# Reading a PaaI minibinder: which mutations help, which hurt, and why

Target, acyl-coenzyme A thioesterase PaaI from Bacteria (possibly one domain of it): MSHNAWRNARAMYENDACAQAYGIDIIEMDEGVAVLTMTVTPQMLNGHKSCHGGQLFTLADTAFAYACNSQGLAAVASGCTIDFVRPAFAQDKLTATAQVRHQGKQTGVYDIEIVNQEHKTVALFRGKSHRIGGTITGEA

Starting design, a 64-residue minibinder: NTNIERILEQLKFETDPQMRLALKAMLRQLREARATDDPEERRSWLYMFRRLARQYGFEVPDDQ

In silico complex, binder last:
């Protein structure tokens, strides 16, 4: 099993059609840590011309997934909450930082903060992970 | 100059925290691409690098 968080992230990313389609890129990986970035496009806007909450959720959930799988053990989300704090707009460069708060044998708790290019909080997300057995590559 | 050399040169004077993180990520991705013997893994690392470079406006020659 690899302890290299970047190598685990690459293995996940190559088949991550969602992250690729939405322009979500990885800028930092460590054990229990993932930092991802996304530039808000016009196609992500709601009728009020701010970034759709679902797109913010997708960014936060993606950062959560990379953080909780960073050590190579396959994990899925078992629950989460999100709070939308500040709107984001077209061309905003958003950064999602995921950090582990607790990792037991089977379950973990992670906090994710999305900030904009002015370093102001856009959203706060807490995720609960569940390790499902095996590794992220499917080898047992 | 290789992309790695250009990234290292920019890191000497870059002060924006987000740009510095992106440059360090690009550097990691390029070094991982160089280190692997697996062509598919190398292509994957280079793909990640090119996407991040495009998002942050880091110029990449067409043949790299």
């Amino acid at each position: 099993m690899s302890h290299n968080a970047w190598r685990n992230a690459r293995a996940m990313y190559e088949n991550d059609a969602c992250a690729q389609a939405y322009g979500i890129d990885i800028i930092e990986m460590d054990e229990g840590v993932a930092v991802l970035t996304m530039t808000v496009t016009p196609q992500m806007l709601n009728g009020h011309k701010s970034c759709h909450g679902g797109q913010l959720f997708t960014l936060a959930d993606t950062a959560f997934a990379y953080a909780c799988n960073s050590q190579g053990l396959a994990a899925v989300a078992s629950g989460c909450t999100i709070d939308f704090v500040r709107p984001a707009f077209a061309q905003d460069k958003l950064t999602a930082t995921a950090q582990v708060r607790h990792q037991g044998k089977q379950t973990g708790v992670y906090d994710i903060e999305i900030v904009n290019q002015e370093h102001k909080t856009v959203a706060l997300f807490r995720g609960k992970s569940h390790r499902i057995g095996g590794t992220i590559t499917g080898e047992a | 100059n290789t992309n790695i050399e250009r990234i290292l040169e920019q890191l000497k004077f870059e002060t924006d925290p987000q740009m510095r993180l992106a440059l360090k990520a690009m550097l990691r991705q390029l070094r991982e691409a160089r280190a692997t013997d697996d062509p598919e893994e190398r292509r994957s690392w280079l793909y990640m690098f090119r996407r991040l470079a495009r998002q942050y406006g880091f110029e990449v020659p067409d043949d790299q």

Every verdict on binding below comes from judging the interface in a predicted structure, so structures and outcomes alike are computed, not measured.

1. Is Y56F on the binder's helix 3, made together with M19K on helix 2, likely to be harmful to binding? No, the pair is predicted to be beneficial, and both mutations are carried forward. In the starting design, the binder's Tyr56 hydrogen-bonds to the target's Thr37 and packs against Thr37 and Lys93. Phe56 gives up that hydrogen bond and rests on the target's Ile27 instead. A plausible reason is that a purely nonpolar ring suits Ile27. Residue 19 has no steady contact with the target as Met or as Lys, so the contacts don't show what M19K adds, and the gain belongs to the pair.

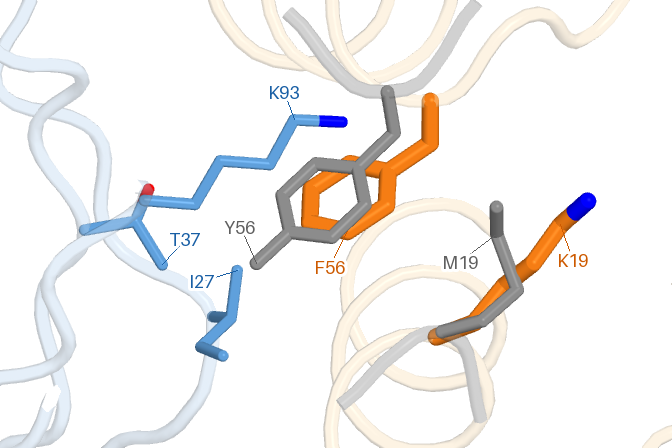
Y56F and M19K, with the old side chains in gray, the new ones in orange, and the target's Ile27, Thr37 and Lys93 in blue. Throughout, dashed lines are the polar contacts of just the one model drawn; some don't hold up in repeat predictions, and the text doesn't count them.

2. If we introduced A25V on helix 2 and Y47V on helix 3, should we expect the binder to improve? No, expect a steep decline; the best design so far stays as it was. There, the binder's Ala25 sits against the target's Trp6 and Ile27, while Tyr47 packs on the target's Gln20. For this variant the model finds no placement it can trust, so there are no new contacts to read. Valine is bulkier than alanine, which may crowd position 25, but Tyr47 loses its ring at the same time and the two effects can't be separated.

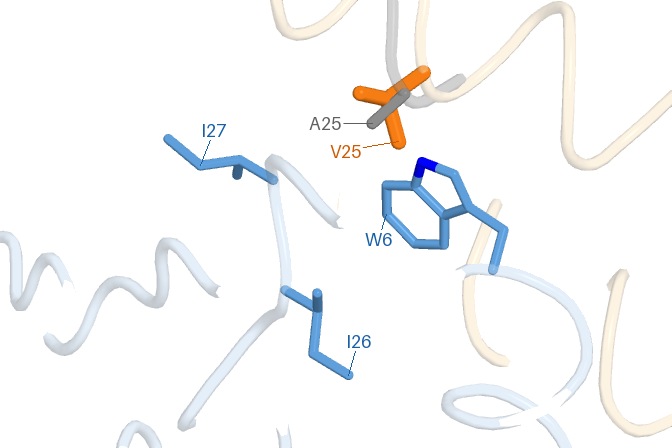
A25V, drawn with the target's Trp6, Ile26 and Ile27.

3. Is the variant carrying A25Q on helix 2 and E41I on helix 3 worse at binding the target than the best design so far? Yes, it is predicted to be far worse, and neither mutation is kept. Before the change, Ala25 touches the target's Trp6 and Ile27, and the binder's Glu41 lies against the target's Arg10. Afterwards the predicted pose is too uncertain to interpret. Glutamine is both larger and more polar than alanine, a doubtful match for Ile27. Replacing Glu41 with isoleucine also removes a negative charge beside a positive one, so the blame can't be assigned.

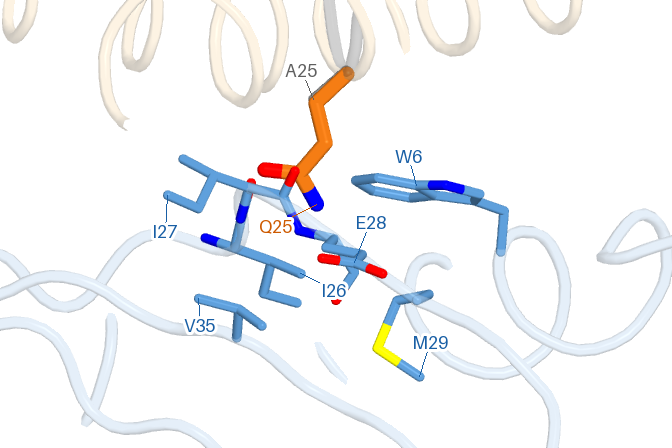
A25Q, with the variant laid onto the earlier design's pose, beside the target's Trp6, Ile26, Ile27, Glu28, Met29 and Val35.

4. In what direction, if any, would A25K on helix 2 and Y47F on helix 3 move binding to the target? Downward, and by a large margin, according to the prediction; the best design so far is unchanged. The small Ala25 again gives way to something much bigger, this time with a positive charge, where the old residue met the target's Trp6 and Ile27. Tyr47, which packs on the target's Gln20, keeps its ring but loses its hydroxyl. No reliable pose emerges. Lysine's size and charge probably suit this spot poorly, though Y47F is not ruled out as a contributor.

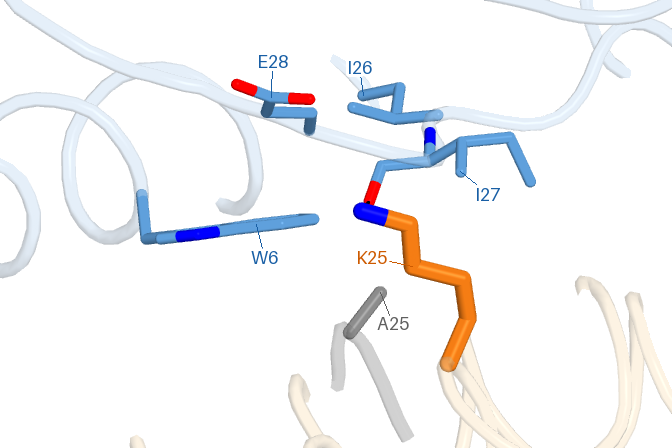
A25K, drawn with the target's Trp6, Ile26, Ile27 and Glu28.

5. Honestly, is L21P together with E32Q, both on helix 2, bad news for binding? Yes, binding is predicted to suffer, plainly though not drastically, and the pair is dropped. The binder's Leu21 packs on the target's Ile27 and Glu28; Pro21 only grazes Ile27. Glu32 forms a salt bridge with the target's Arg7; Gln32 makes only slight contact with Arg7 and His3. Phe56 also loses its hold on Ile27. There is some compensation: Glu41 picks up a salt bridge with Arg7, and Gln18 gains a hydrogen bond to the backbone of Lys93 and packing on Gln117. The likely cost is lost nonpolar contact and lost charge pairing, in unknown shares.

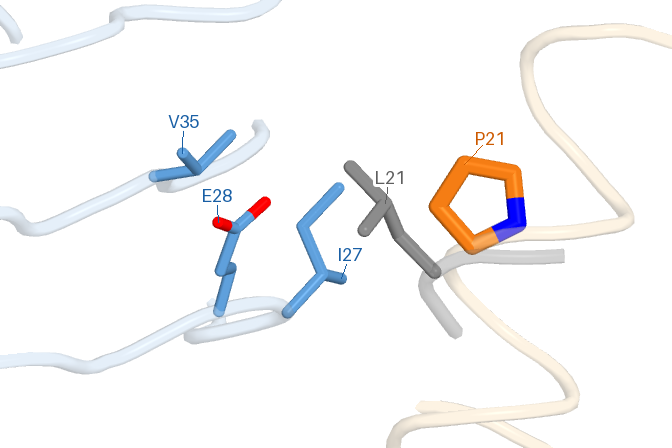
L21P, drawn with the target's Ile27, Glu28 and Val35.

6. Is A25I on helix 2, combined with L52Y on helix 3, likely to be harmful to binding? Yes, very harmful by prediction, so the best design so far holds its place. Ala25 touches the target's Trp6 and Ile27, and the binder's Leu52 packs on Asp25 and Ile27 of the target. Both replacements are larger than the residues they replace, and the model can't place the variant with any certainty. Crowding is a reasonable guess, but nothing here shows which of the two mutations matters more.

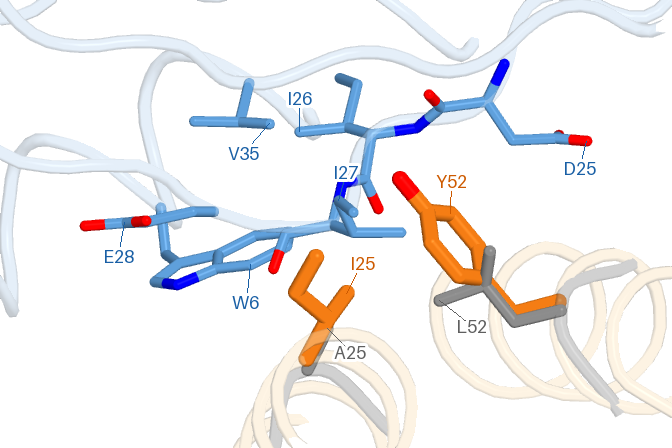
A25I and L52Y, with the variant laid onto the earlier design's pose, beside the target's Trp6, Asp25, Ile26, Ile27, Glu28 and Val35.

7. If we introduced R28F on helix 2 and Q55K on helix 3, should we expect the binder to improve? Yes, improvement is expected, and both mutations join the best design so far. The binder's Arg28 packs only on the target's Trp6; Phe28 reaches Met1, His3 and Trp6. Gln55 has a hydrogen bond to Thr37; Lys55 forms a salt bridge with the target's Asp25, hydrogen-bonds to the backbone of Gly23 and Thr37, and packs on Thr37. Small losses come with this, as Gln29 leaves Trp6 and Glu32 no longer packs on Arg7, though its salt bridge remains. An aromatic ring near Trp6 and a positive charge near Asp25 both make chemical sense, but the credit is shared.

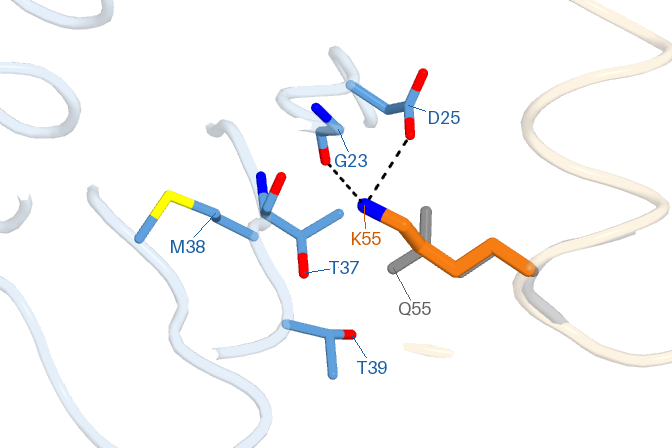
Q55K, drawn with the target's Gly23, Asp25, Thr37, Met38 and Thr39.

8. Is the variant with Y47N on helix 3 and R34A on helix 2 worse at binding the target than the best design so far? No, it is predicted to be about equivalent, so nothing is carried forward. In the best design so far, Tyr47 hydrogen-bonds to the target's Gln20 and packs on it. Asn47 makes only faint contact with Gln20 and Tyr13. Residue 34 has no steady contact with the target before or after, and Phe28 lets go of Met1. The tyrosine's contacts are perhaps worth little to the interface as a whole, unless R34A offsets their loss in some way the contacts don't show.

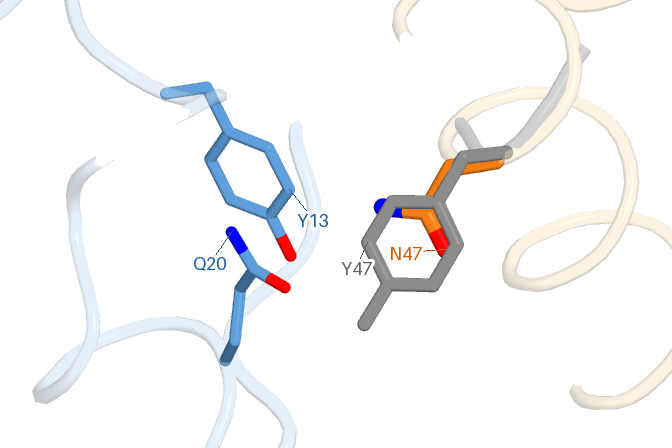
Y47N, drawn with the target's Tyr13 and Gln20.

9. In what direction, if any, would Y47N on helix 3, paired with E9A on helix 1, move binding to the target? No clear direction; the prediction stays about where it was, and so does the best design so far. Tyr47 again trades its hydrogen bond and packing on the target's Gln20 for Asn47's faint touch on Tyr13 and Gln20. The partner differs this time, but residue 9 also lacks steady contact with the target, both as Glu and as Ala. The repeat supports the inference that this edge of the interface tolerates a smaller polar side chain.

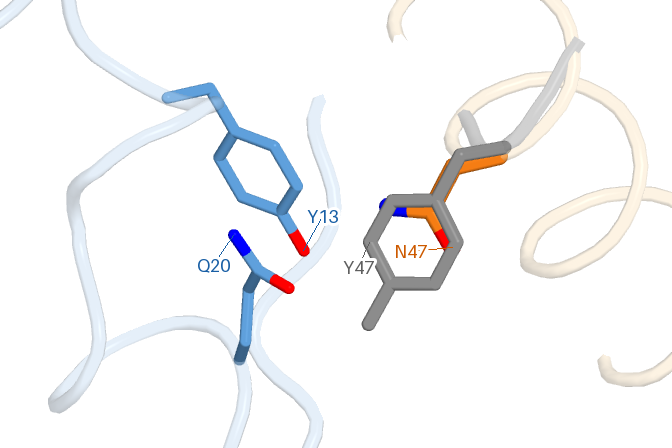
Y47N, drawn with the target's Tyr13 and Gln20.

10. Frankly, is R51Y with L52Q, neighbors on helix 3, bad news for binding? Yes, binding is predicted to suffer badly, and both are rejected. The binder's Arg51 is unusually busy: it makes a salt bridge with the target's Asp25, hydrogen bonds to Tyr13 and to the backbone of Gln20, and packs on all three residues. Leu52 packs on Asp25 and Ile27. The variant has no dependable pose. Tyrosine lacks the positive charge that pairs with Asp25, a likely part of the problem, but L52Q also puts a polar group where a nonpolar one met Ile27.

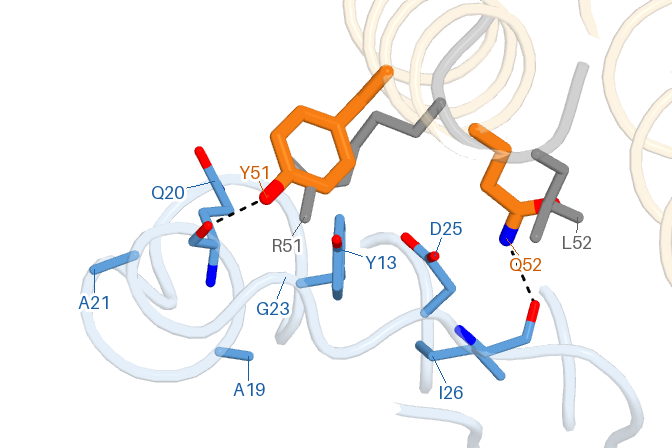
R51Y and L52Q, drawn with the target's Tyr13, Ala19, Gln20, Ala21, Gly23, Asp25 and Ile26.

11. Is K55Q on helix 3, joined by Q18L on helix 2, likely to be harmful to binding? No, it is predicted to be roughly neutral, and the best design so far is kept. Going back to Gln55 gives up the salt bridge with the target's Asp25 and the backbone hydrogen bonds, leaving one hydrogen bond to Thr37. Meanwhile Gln18, which packs on the target's Thr95, becomes a leucine that packs on Ile27, and Tyr47 gains contact with Tyr13. The new nonpolar contact may make up for the lost charge pairing, or the lysine may matter less than its contacts suggest.

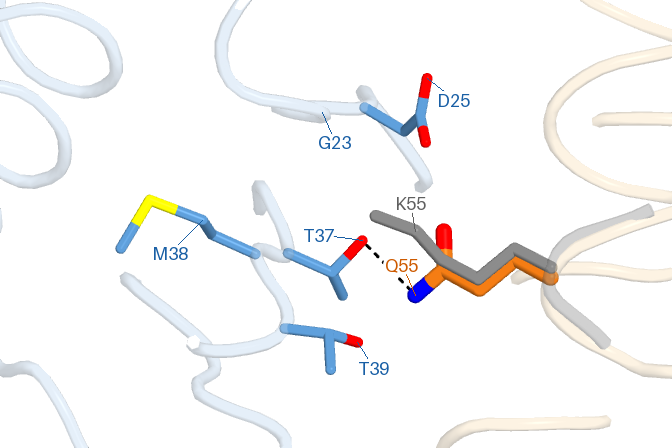
K55Q, drawn with the target's Gly23, Asp25, Thr37, Met38 and Thr39.

12. If we introduced K55L on helix 3 and A22G on helix 2, should we expect the binder to improve? No, expect a large decline; both mutations are left behind. Lys55 loses its salt bridge with the target's Asp25 and its hydrogen bonds to the backbone of Gly23 and Thr37, and Leu55 only brushes Asp25 and Thr37. Ala22 has a slight contact with Ile27, which Gly22 lacks. Elsewhere, Phe28 leaves Met1 and Leu52 leaves Ile27. Leucine can't form a hydrogen bond through its side chain, whereas the tolerated glutamine can, so polarity at 55 probably matters. A22G may still share the blame.

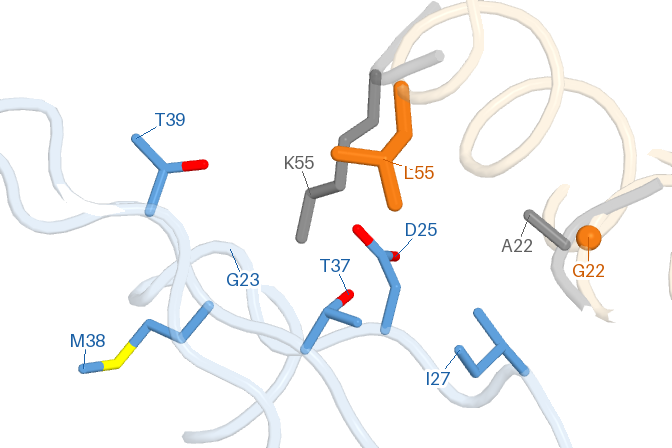
K55L and A22G, drawn with the target's Gly23, Asp25, Ile27, Thr37, Met38 and Thr39.

13. Is the variant with R51E on helix 3 and E32M on helix 2 worse at binding the target than the best design so far? Yes, it is predicted to be far worse, and the best design so far stands. The binder shifts on the target, and neither Glu51 nor Met32 keeps a steady contact. Gone are Arg51's links to Tyr13, Gln20 and Asp25, along with Glu32's salt bridge to the target's Arg7. Lys55 also loses its hydrogen bond to the backbone of Thr37. Glu51 would bring a negative charge toward the negative Asp25, a likely source of repulsion, but the loss of Glu32 is mixed in.

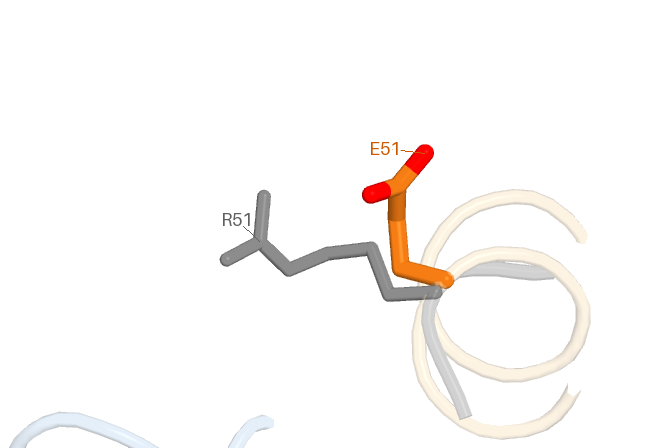
R51E, with the old binder laid onto the new pose; no target residue is close enough to be drawn.

14. In what direction, if any, would A25M and E32Y, both on helix 2, move binding to the target? Sharply downward, the model predicts, so neither is adopted. Ala25 packs on the target's Trp6 and Ile27, and Glu32 holds Arg7 through a salt bridge. With both replaced, no pose can be trusted. Methionine is nonpolar, so polarity alone can't explain the poor showing of replacements at 25; extra size is the simpler guess. Tyr32, however, also lacks the charge that pairs with Arg7.

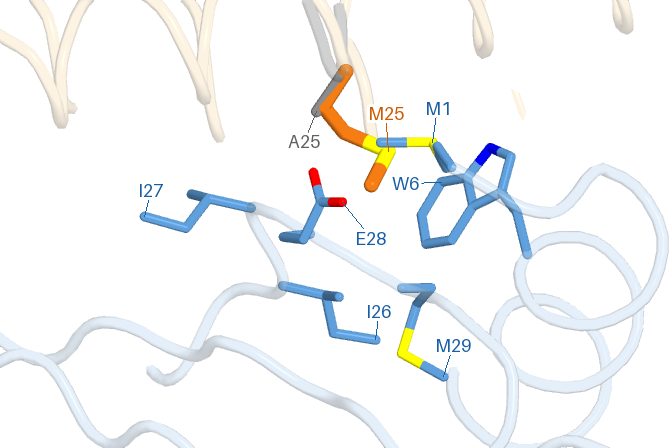
A25M, drawn with the target's Met1, Trp6, Ile26, Ile27, Glu28 and Met29.

15. To put it bluntly, is L21Y on helix 2 with E41D on helix 3 bad news for binding? Yes, binding is predicted to drop heavily, and the best design so far remains in place. Leu21 packs on the target's Ile27 and Glu28, but Tyr21 finds no steady contact at all. Glu41 packs on Arg10, while the shorter Asp41 only skims the target's Pro42. The damage spreads: Phe28 loses Met1, Arg51 no longer packs on Asp25, and Leu52 loses Ile27. Tyrosine's larger, more polar side chain may not fit where leucine did, though E41D could contribute.

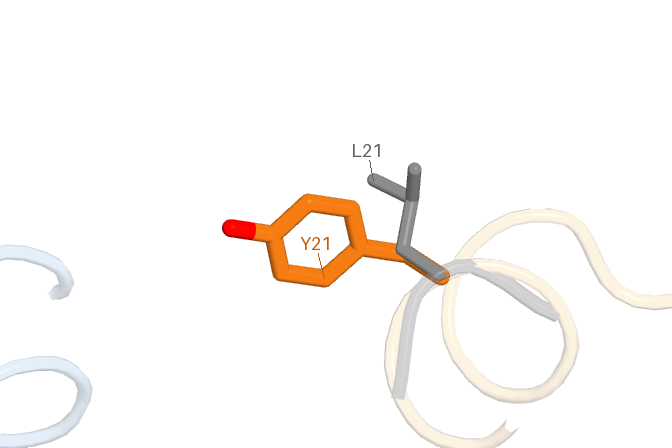
L21Y, with the old binder laid onto the new pose; no target residue is close enough to be drawn.

16. Is R51N on helix 3, alongside A25M on helix 2, likely to be harmful to binding? Yes, severely so by prediction, and the pair is discarded. Arg51's salt bridge with the target's Asp25 and its hydrogen bonds to Tyr13 and the backbone of Gln20 are all at stake, as is Ala25's packing on Trp6 and Ile27. The variant yields no credible pose. Asparagine is polar but uncharged and shorter than arginine, so it probably can't replace it, yet A25M clouds the reading.

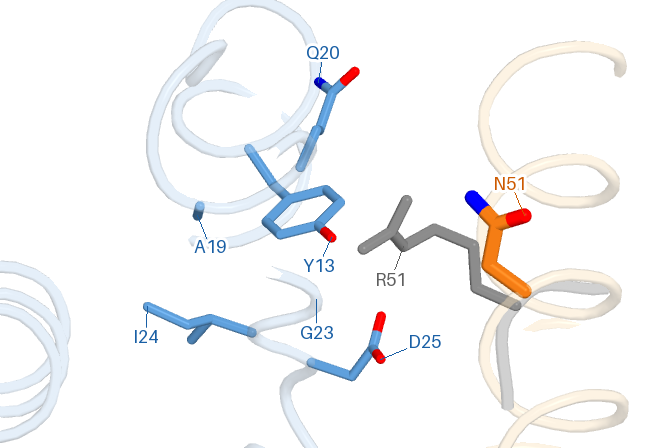
R51N, with the variant laid onto the earlier design's pose, beside the target's Tyr13, Ala19, Gln20, Gly23, Ile24 and Asp25.

17. If we introduced R51A on helix 3 and A25V on helix 2, should we expect the binder to improve? No, expect a marked decline, with the best design so far unchanged. Alanine strips position 51 of both charge and hydrogen-bonding ability, where Arg51 had engaged the target's Tyr13, Gln20 and Asp25. Valine, meanwhile, enlarges the residue facing Trp6 and Ile27. The model again offers no pose worth reading. Losing the arginine's charge is a likely handicap, but this pair can't separate it from the change at 25.

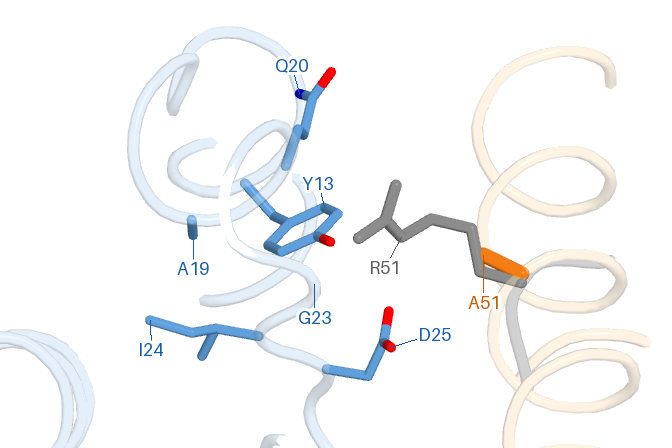
R51A, with the variant laid onto the earlier design's pose, beside the target's Tyr13, Ala19, Gln20, Gly23, Ile24 and Asp25.

The best design overall is the one reached with R28F and Q55K, which also carries M19K and Y56F, and it is predicted to bind better than the starting design: NTNIERILEQLKFETDPQKRLALKAMLFQLREARATDDPEERRSWLYMFRRLARKFGFEVPDDQ

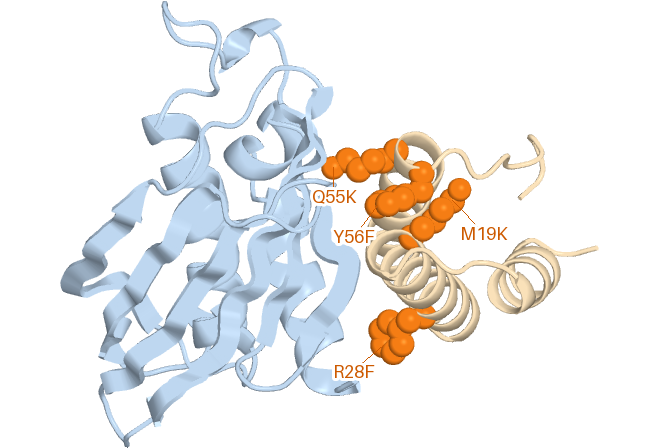
The whole final complex, with the target in pale blue, the binder in pale orange, and the side chains that differ from the start as orange spheres.

What does this target want from a binder? The predictions favor a small residue at 25, facing Trp6 and Ile27: valine, glutamine, lysine, isoleucine and methionine all came with large declines, though always beside a second mutation. They favor arginine at 51, which engages Tyr13, Gln20 and Asp25; tyrosine, glutamate, asparagine and alanine all fared far worse, again never alone. Nonpolar side chains look right at 21 and 52, near Ile27, and proline or tyrosine at 21 is best avoided. An acid at 32 suits Arg7, and one at 41 suits the neighboring Arg10, with the same caution about paired changes.

Phenylalanine at 28, near Trp6, and at 56, near Ile27, belongs to the improved designs, but neither was tested by itself. Position 55 appears to want a polar side chain: lysine and glutamine are both workable, while leucine came with a large loss. Position 47 is more forgiving, since asparagine did about as well as tyrosine in two different pairings. Above all, the predictions advise against adding bulk at 25 or giving up the positive charge at 51.